Student: The target is large ribosomal subunit protein eL30 from Candidatus Verstraetearchaeota.

Target sequence: MDISKELKIAMSTGKVEIGFKTSLKAINNKKAKLIIVASNIPEKMKSKIEAKCNNVPIYIFPGTSWELGSVCGRPHMVSTVAIIDPGESSILKIKEG

Starting minibinder: NPRELSEEEAREALGYLYEMFRLIRELYDLGADEKAFEIFNKVDAAKDGLIVDFDKFVRSMDEILEELRRAIAEAQQ

Co-folded model of the target and the binder:
Amino acid sequence: MDISKELKIAMSTGKVEIGFKTSLKAINNKKAKLIIVASNIPEKMKSKIEAKCNNVPIYIFPGTSWELGSVCGRPHMVSTVAIIDPGESSILKIKEG
Amino acid sequence: NPRELSEEEAREALGYLYEMFRLIRELYDLGADEKAFEIFNKVDAAKDGLIVDFDKFVRSMDEILEELRRAIAEAQQ
Repeated sequence: MDISKELKIAMSTGKVEIGFKTSLKAINNKKAKLIIVASNIPEKMKSKIEAKCNNVPIYIFPGTSWELGSVCGRPHMVSTVAIIDPGESSILKIKEG
Repeated sequence: NPRELSEEEAREALGYLYEMFRLIRELYDLGADEKAFEIFNKVDAAKDGLIVDFDKFVRSMDEILEELRRAIAEAQQ
């Protein structure tokens, strides 16, 4: 699976929260179906996600927060993304291993 | 009370944000990943107040810029 491609499809056809704070809100509200974190996310931030994720799978994006930000079309780092609605993407299948 | 920014306020806000992202990238490139994330999170929080109180936004950005410049100087040593 090309995770970058599927994420772009989810952003255009589904519902995705981009950013640490907005992703945590989606997790707390039980809206997130998958959480994607940058490979260099600080341990303190990752621990906050793990404490609140309630068995929502966490996938480690194979790239830095700058690469994840680029995939999300942002001019800045992105540490965390929450998938709420995969839309036409197959992004939720990544948790099947 | 949310309000529309003037053209001058919008330009000033964009100037702050572009400078912040540039310096945060520089801090990250110097190997200070955790500090770069910390400062980015402060910028993101200050941005939420942009349309509520522009003067507070400017004061917050000036304070964060000072912190960011210090962090870069420390990382260069």

Tutor: All structures and effects on binding here are computed, and none has been tested experimentally.

Student: How does the F21Y variant bind compared with the starting design?

Tutor: It is predicted to bind more tightly, and becomes the working design. In the binder's first helix, F21 rests against target H76. Tyrosine keeps that contact and also reaches target P75, so the ring with its added hydroxyl probably covers this loop more fully.

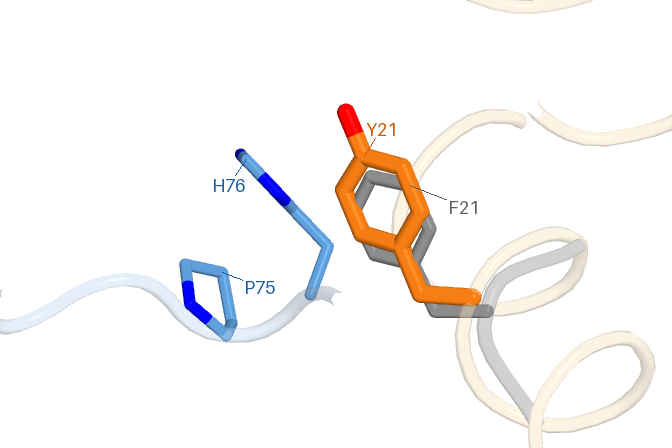
F21Y beside target P75 and H76, with the old side chain gray, the new one orange and target residues blue. The close-ups each come from a single predicted structure, whose polar contacts are dashed; the description keeps to bonds found in a majority of the models.

Student: Does R25I+N41M hold onto the target as well as the working design?

Tutor: No, its predicted hold is far weaker. Binder R25 lies against target W66, while N41, in the second helix, grazes target M45. With both mutated, the binder has no reliable placement, and the loss can't be assigned to either one.

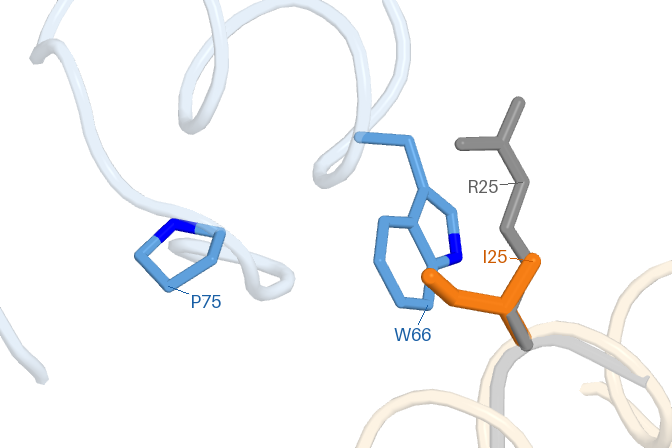
R25I, overlaid on the earlier design's pose, with target W66 and P75.

Student: Does F40Y improve binding?

Tutor: No, predicted binding declines. F40, in the binder's second helix, sits against target H76 and M77. The variant's position is uncertain, but a polar hydroxyl may be hard to accommodate against these loop residues.

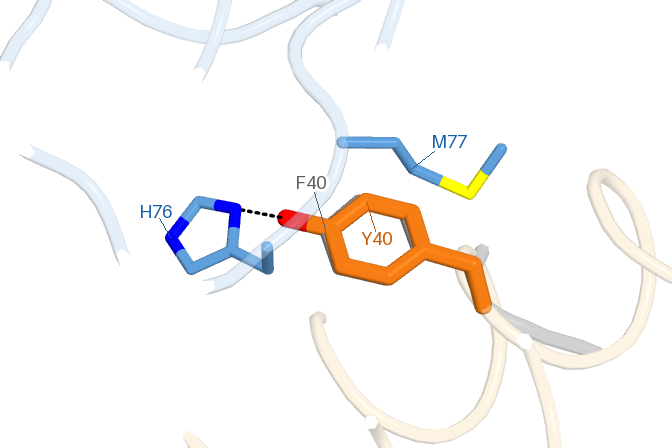
F40Y with target H76 and M77.

Student: How does A45V compare with the working design?

Tutor: It is predicted to bind far more weakly. Binder A45, in the second helix, has no consistent target contact, and the variant can't be placed with confidence, so contacts don't explain this. Valine's branched side chain suits helices less well than alanine, which may contribute.

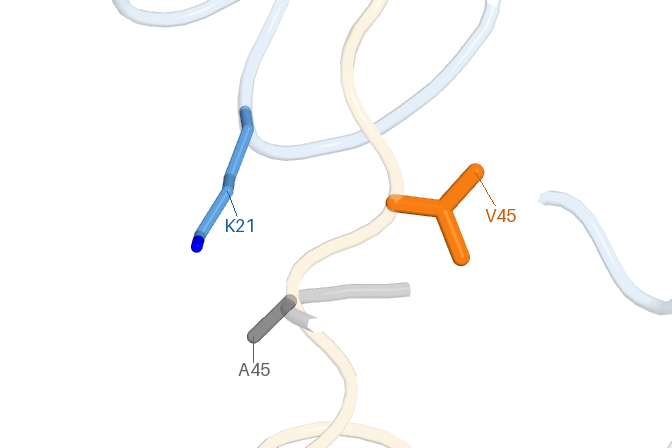
A45V, overlaid on the earlier design's pose, with target K21.

Student: Does the F40S variant hold on as well as before?

Tutor: No, it is expected to hold less well, and its pose is unresolved. Small, polar serine probably can't replace the broad surface that phenylalanine offers target H76 and M77.

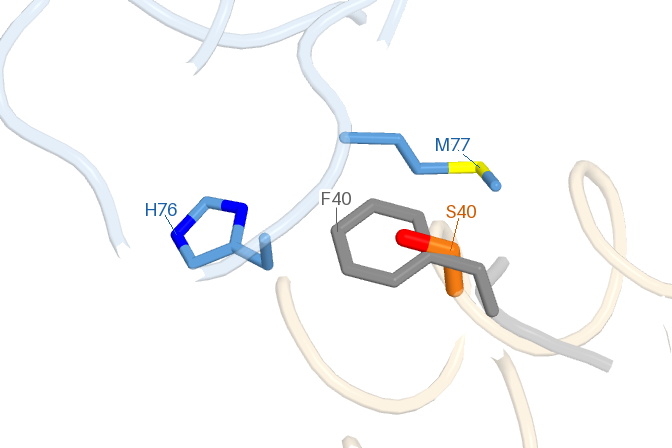
F40S with target H76 and M77.

Student: Is binding improved by G49D?

Tutor: No, predicted binding is on a par, so G49 stays. Neither residue at this second-helix position engages the target steadily. Elsewhere, binder F37 loses touch with target S79, at no apparent overall cost.

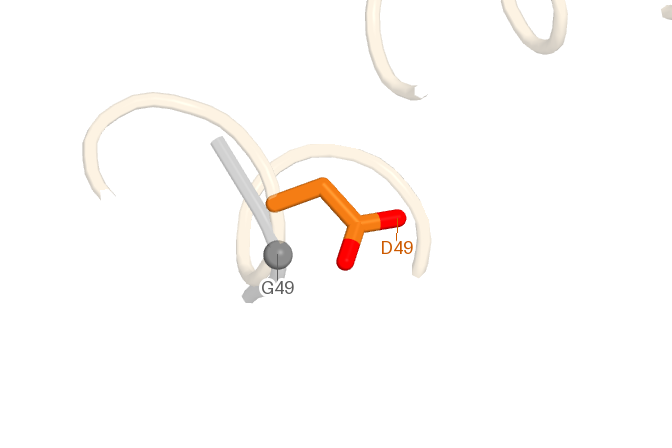
G49D, with no target residue near enough to be drawn.

Student: How does the A36S variant bind?

Tutor: More tightly than the working design, by prediction, and the mutation is carried forward. Alanine and serine at this second-helix position both only brush target M77. Serine adds a hydroxyl, but the contacts don't reveal why it helps.

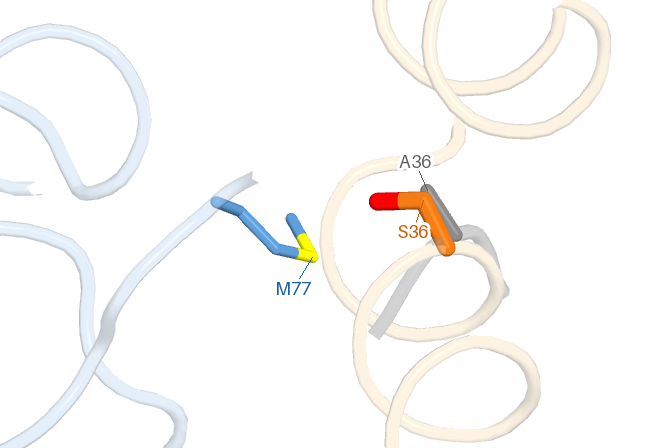
A36S with target M77.

Student: Does the binder hold on as well with A45D?

Tutor: Yes, it is predicted to hold even better, and D45 joins the working design. Binder A45 now lies just within reach of target K21, and aspartate turns that faint contact into a salt bridge. Binder D48 pairs with the same lysine, so the gain plausibly comes from more negative charge around its positive tip.

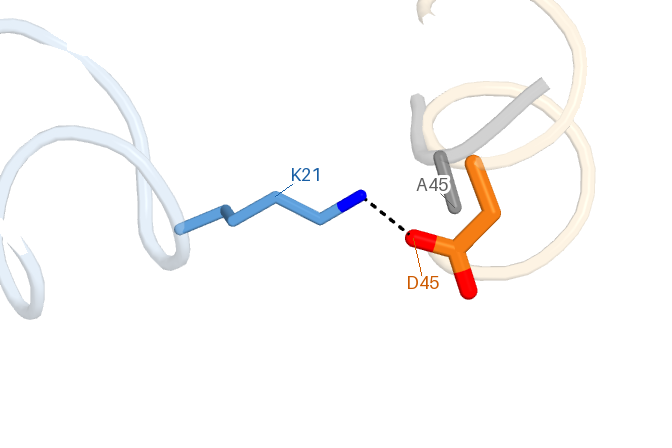
A45D with target K21.

Student: Does F37L improve on that design?

Tutor: No, predicted binding falls steeply. From the binder's second helix, F37 spans target N40, P42, M45, S65 and M77. Leucine remains hydrophobic but is smaller, and reaches only P42, M45 and M77. It may fit this patch poorly, though the lost contacts need not be the cause.

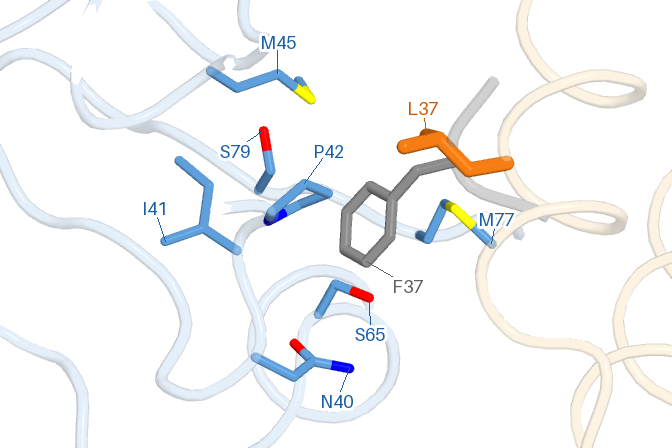
F37L amid target N40, P42, M45, S65 and M77.

Student: How does N41F compare?

Tutor: It is predicted to bind much more weakly. Binder N41 only skims target M45, and phenylalanine finds no steady partner. The binder shifts, and its F37 loses target N40 and M45, suggesting that the bulky ring disturbs the neighboring fit.

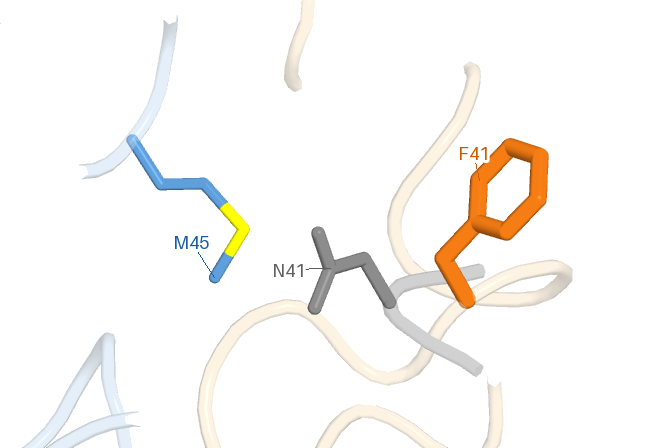
N41F with target M45.

Student: Does the I24W variant keep its hold?

Tutor: No, its computed hold is far poorer. I24, in the binder's first helix, nestles against target W66. Tryptophan may be too large for that space, though the variant has no dependable pose to confirm it.

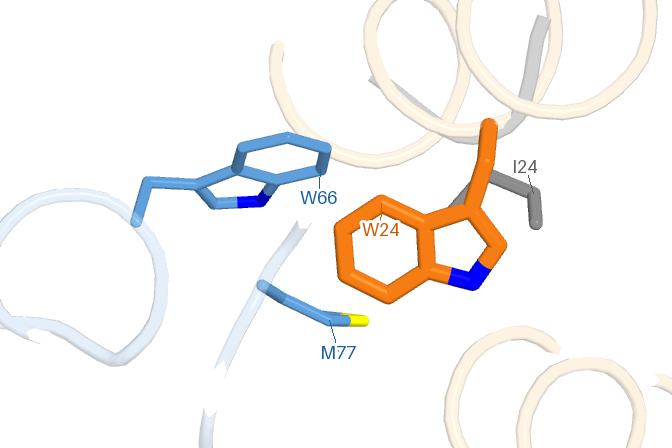
I24W, overlaid on the earlier design's pose, with target W66 and M77.

Student: Does the round with F40I+D48I bring better binding?

Tutor: No, predicted binding declines sharply. Binder I40 still meets target H76 and M77, but uncharged I48 gives up the salt bridge to target K21. Binder I24 and Y28 gain target M77, and binder E34 gains target K44, while binder Y18 and F37 lose target P75 and N40, respectively. The missing charge, the missing ring or both could be responsible.

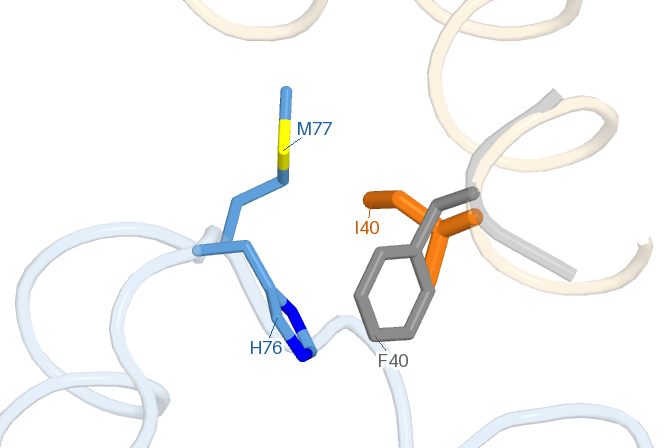
F40I with target H76 and M77, the old binder overlaid on the new pose.

Student: How does R25M+D33L bind relative to the working design?

Tutor: Far more weakly, according to the prediction. Methionine keeps arginine's contact with target W66, and binder L33 reaches target N40, whereas D33 has no regular partner. Binder Y28 gains target M77, but binder F37 loses target N40. Both mutations trade a charge for a hydrophobic side chain, and their effects can't be separated.

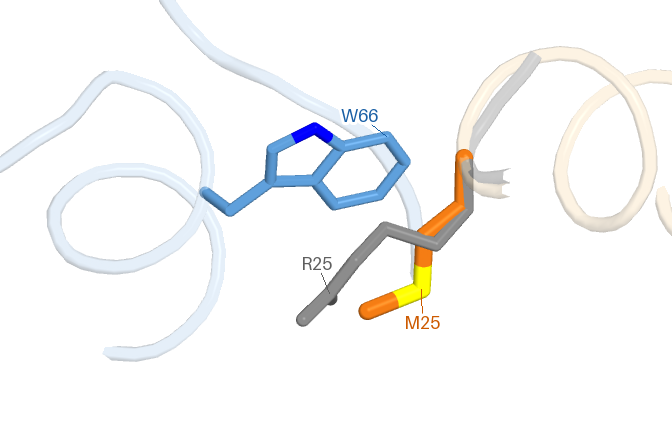
R25M with target W66.

Student: Does F40L hold on as well as the working design?

Tutor: No, it is expected to hold much less well. Leucine keeps target M77 but loses H76. Binder Y18 also parts from target P75, and binder F37 from target N40. Hydrophobicity alone seems insufficient here, and phenylalanine's flat ring may help seat the wider interface.

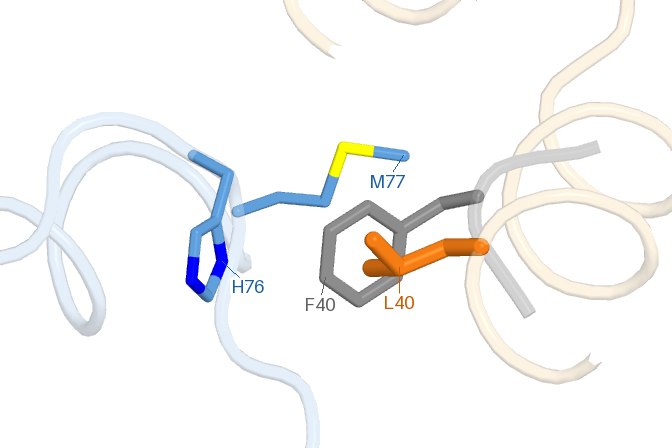
F40L with target H76 and M77.

Student: Is binding better with R25F+F40H?

Tutor: No, it is predicted to be far worse. Binder F25 still lies against target W66, and binder H40 against target H76 and M77, but the hydrogen bond from binder Y28 to target N40 disappears. Losing arginine's charge or introducing a smaller, more polar ring could each matter, even with the same partners in reach.

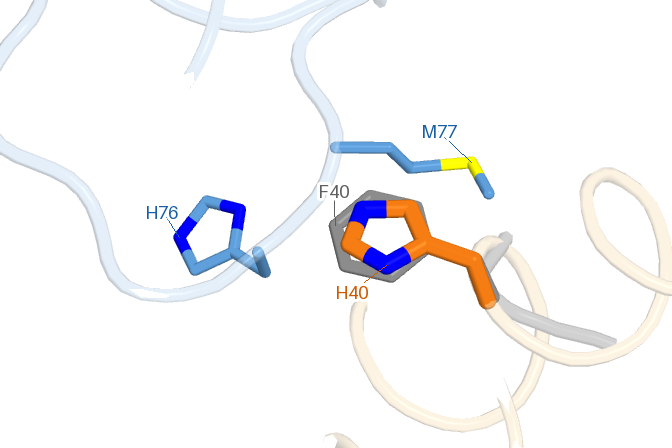
F40H with target H76 and M77.

Student: How does the M20S+F37Q variant bind?

Tutor: It is predicted to bind more tightly, and both mutations are kept. Binder position 20, in the first helix, has no stable target contact before or after. Binder Q37 retains target P42, M45 and M77 but drops N40 and S65, and binder Y28 loses its hydrogen bond to target N40.

These contacts don't explain the gain, since leucine at 37 keeps the same partners and fares badly. Glutamine's polar end may suit the site, or M20S may help indirectly, but neither mutation is tried alone.

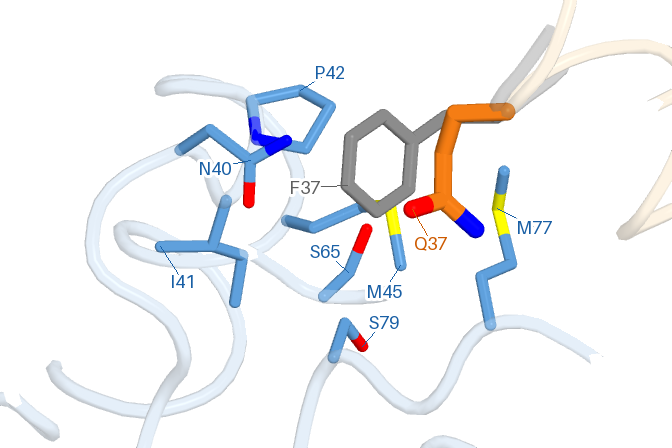
F37Q amid target N40, P42, M45, S65 and M77.

Student: Does Y18T hold the target as well as that design?

Tutor: No, its predicted hold is weaker, so Y18 stays. This tyrosine in the binder's first helix leans on target P75, and threonine loses the contact. Aromatic rings often sit well against proline, and threonine is probably too short to reach it.

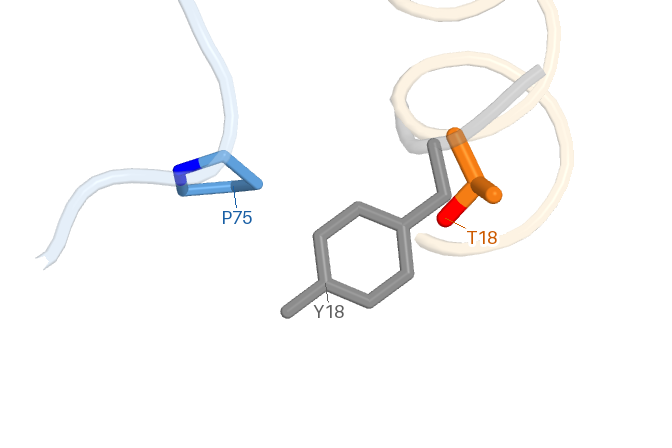
Y18T with target P75.

Student: Which design is best overall?

Tutor: The one carrying M20S+F21Y+A36S+F37Q+A45D, which has a confidently modeled interface and is predicted to bind far better than the start.

Its sequence: NPRELSEEEAREALGYLYESYRLIRELYDLGADEKSQEIFNKVDDAKDGLIVDFDKFVRSMDEILEELRRAIAEAQQ

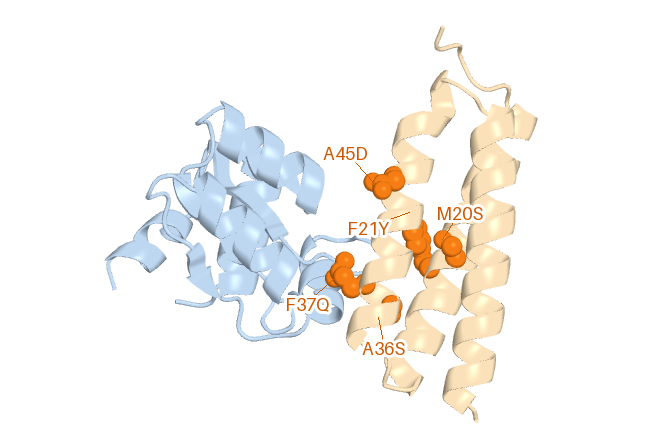
The whole final complex, with the target pale blue, the binder pale orange and side chains that differ from the start as orange spheres.

Student: What does this target want from a binder?

Tutor: The predictions favor aromatic side chains along the target loop from P75 to M77: binder Y18 on P75, Y21 across P75 and H76, and F40 against H76 and M77. At position 40, phenylalanine outperforms tyrosine, serine and leucine. Target W66 is met by binder I24, R25 and Y28, and target K21 is favorably paired with negative charges at binder D45 and D48.

Binder position 37 covers target P42, M45 and M77, where phenylalanine beats leucine and glutamine is favored together with S20. Serine is also preferred at binder position 36, for unclear reasons.

The predictions argue against tryptophan at binder position 24, phenylalanine at 41, valine at 45 and threonine at 18. They also disfavor hydrophobic replacements for R25 or D48, although that evidence comes only from paired mutations.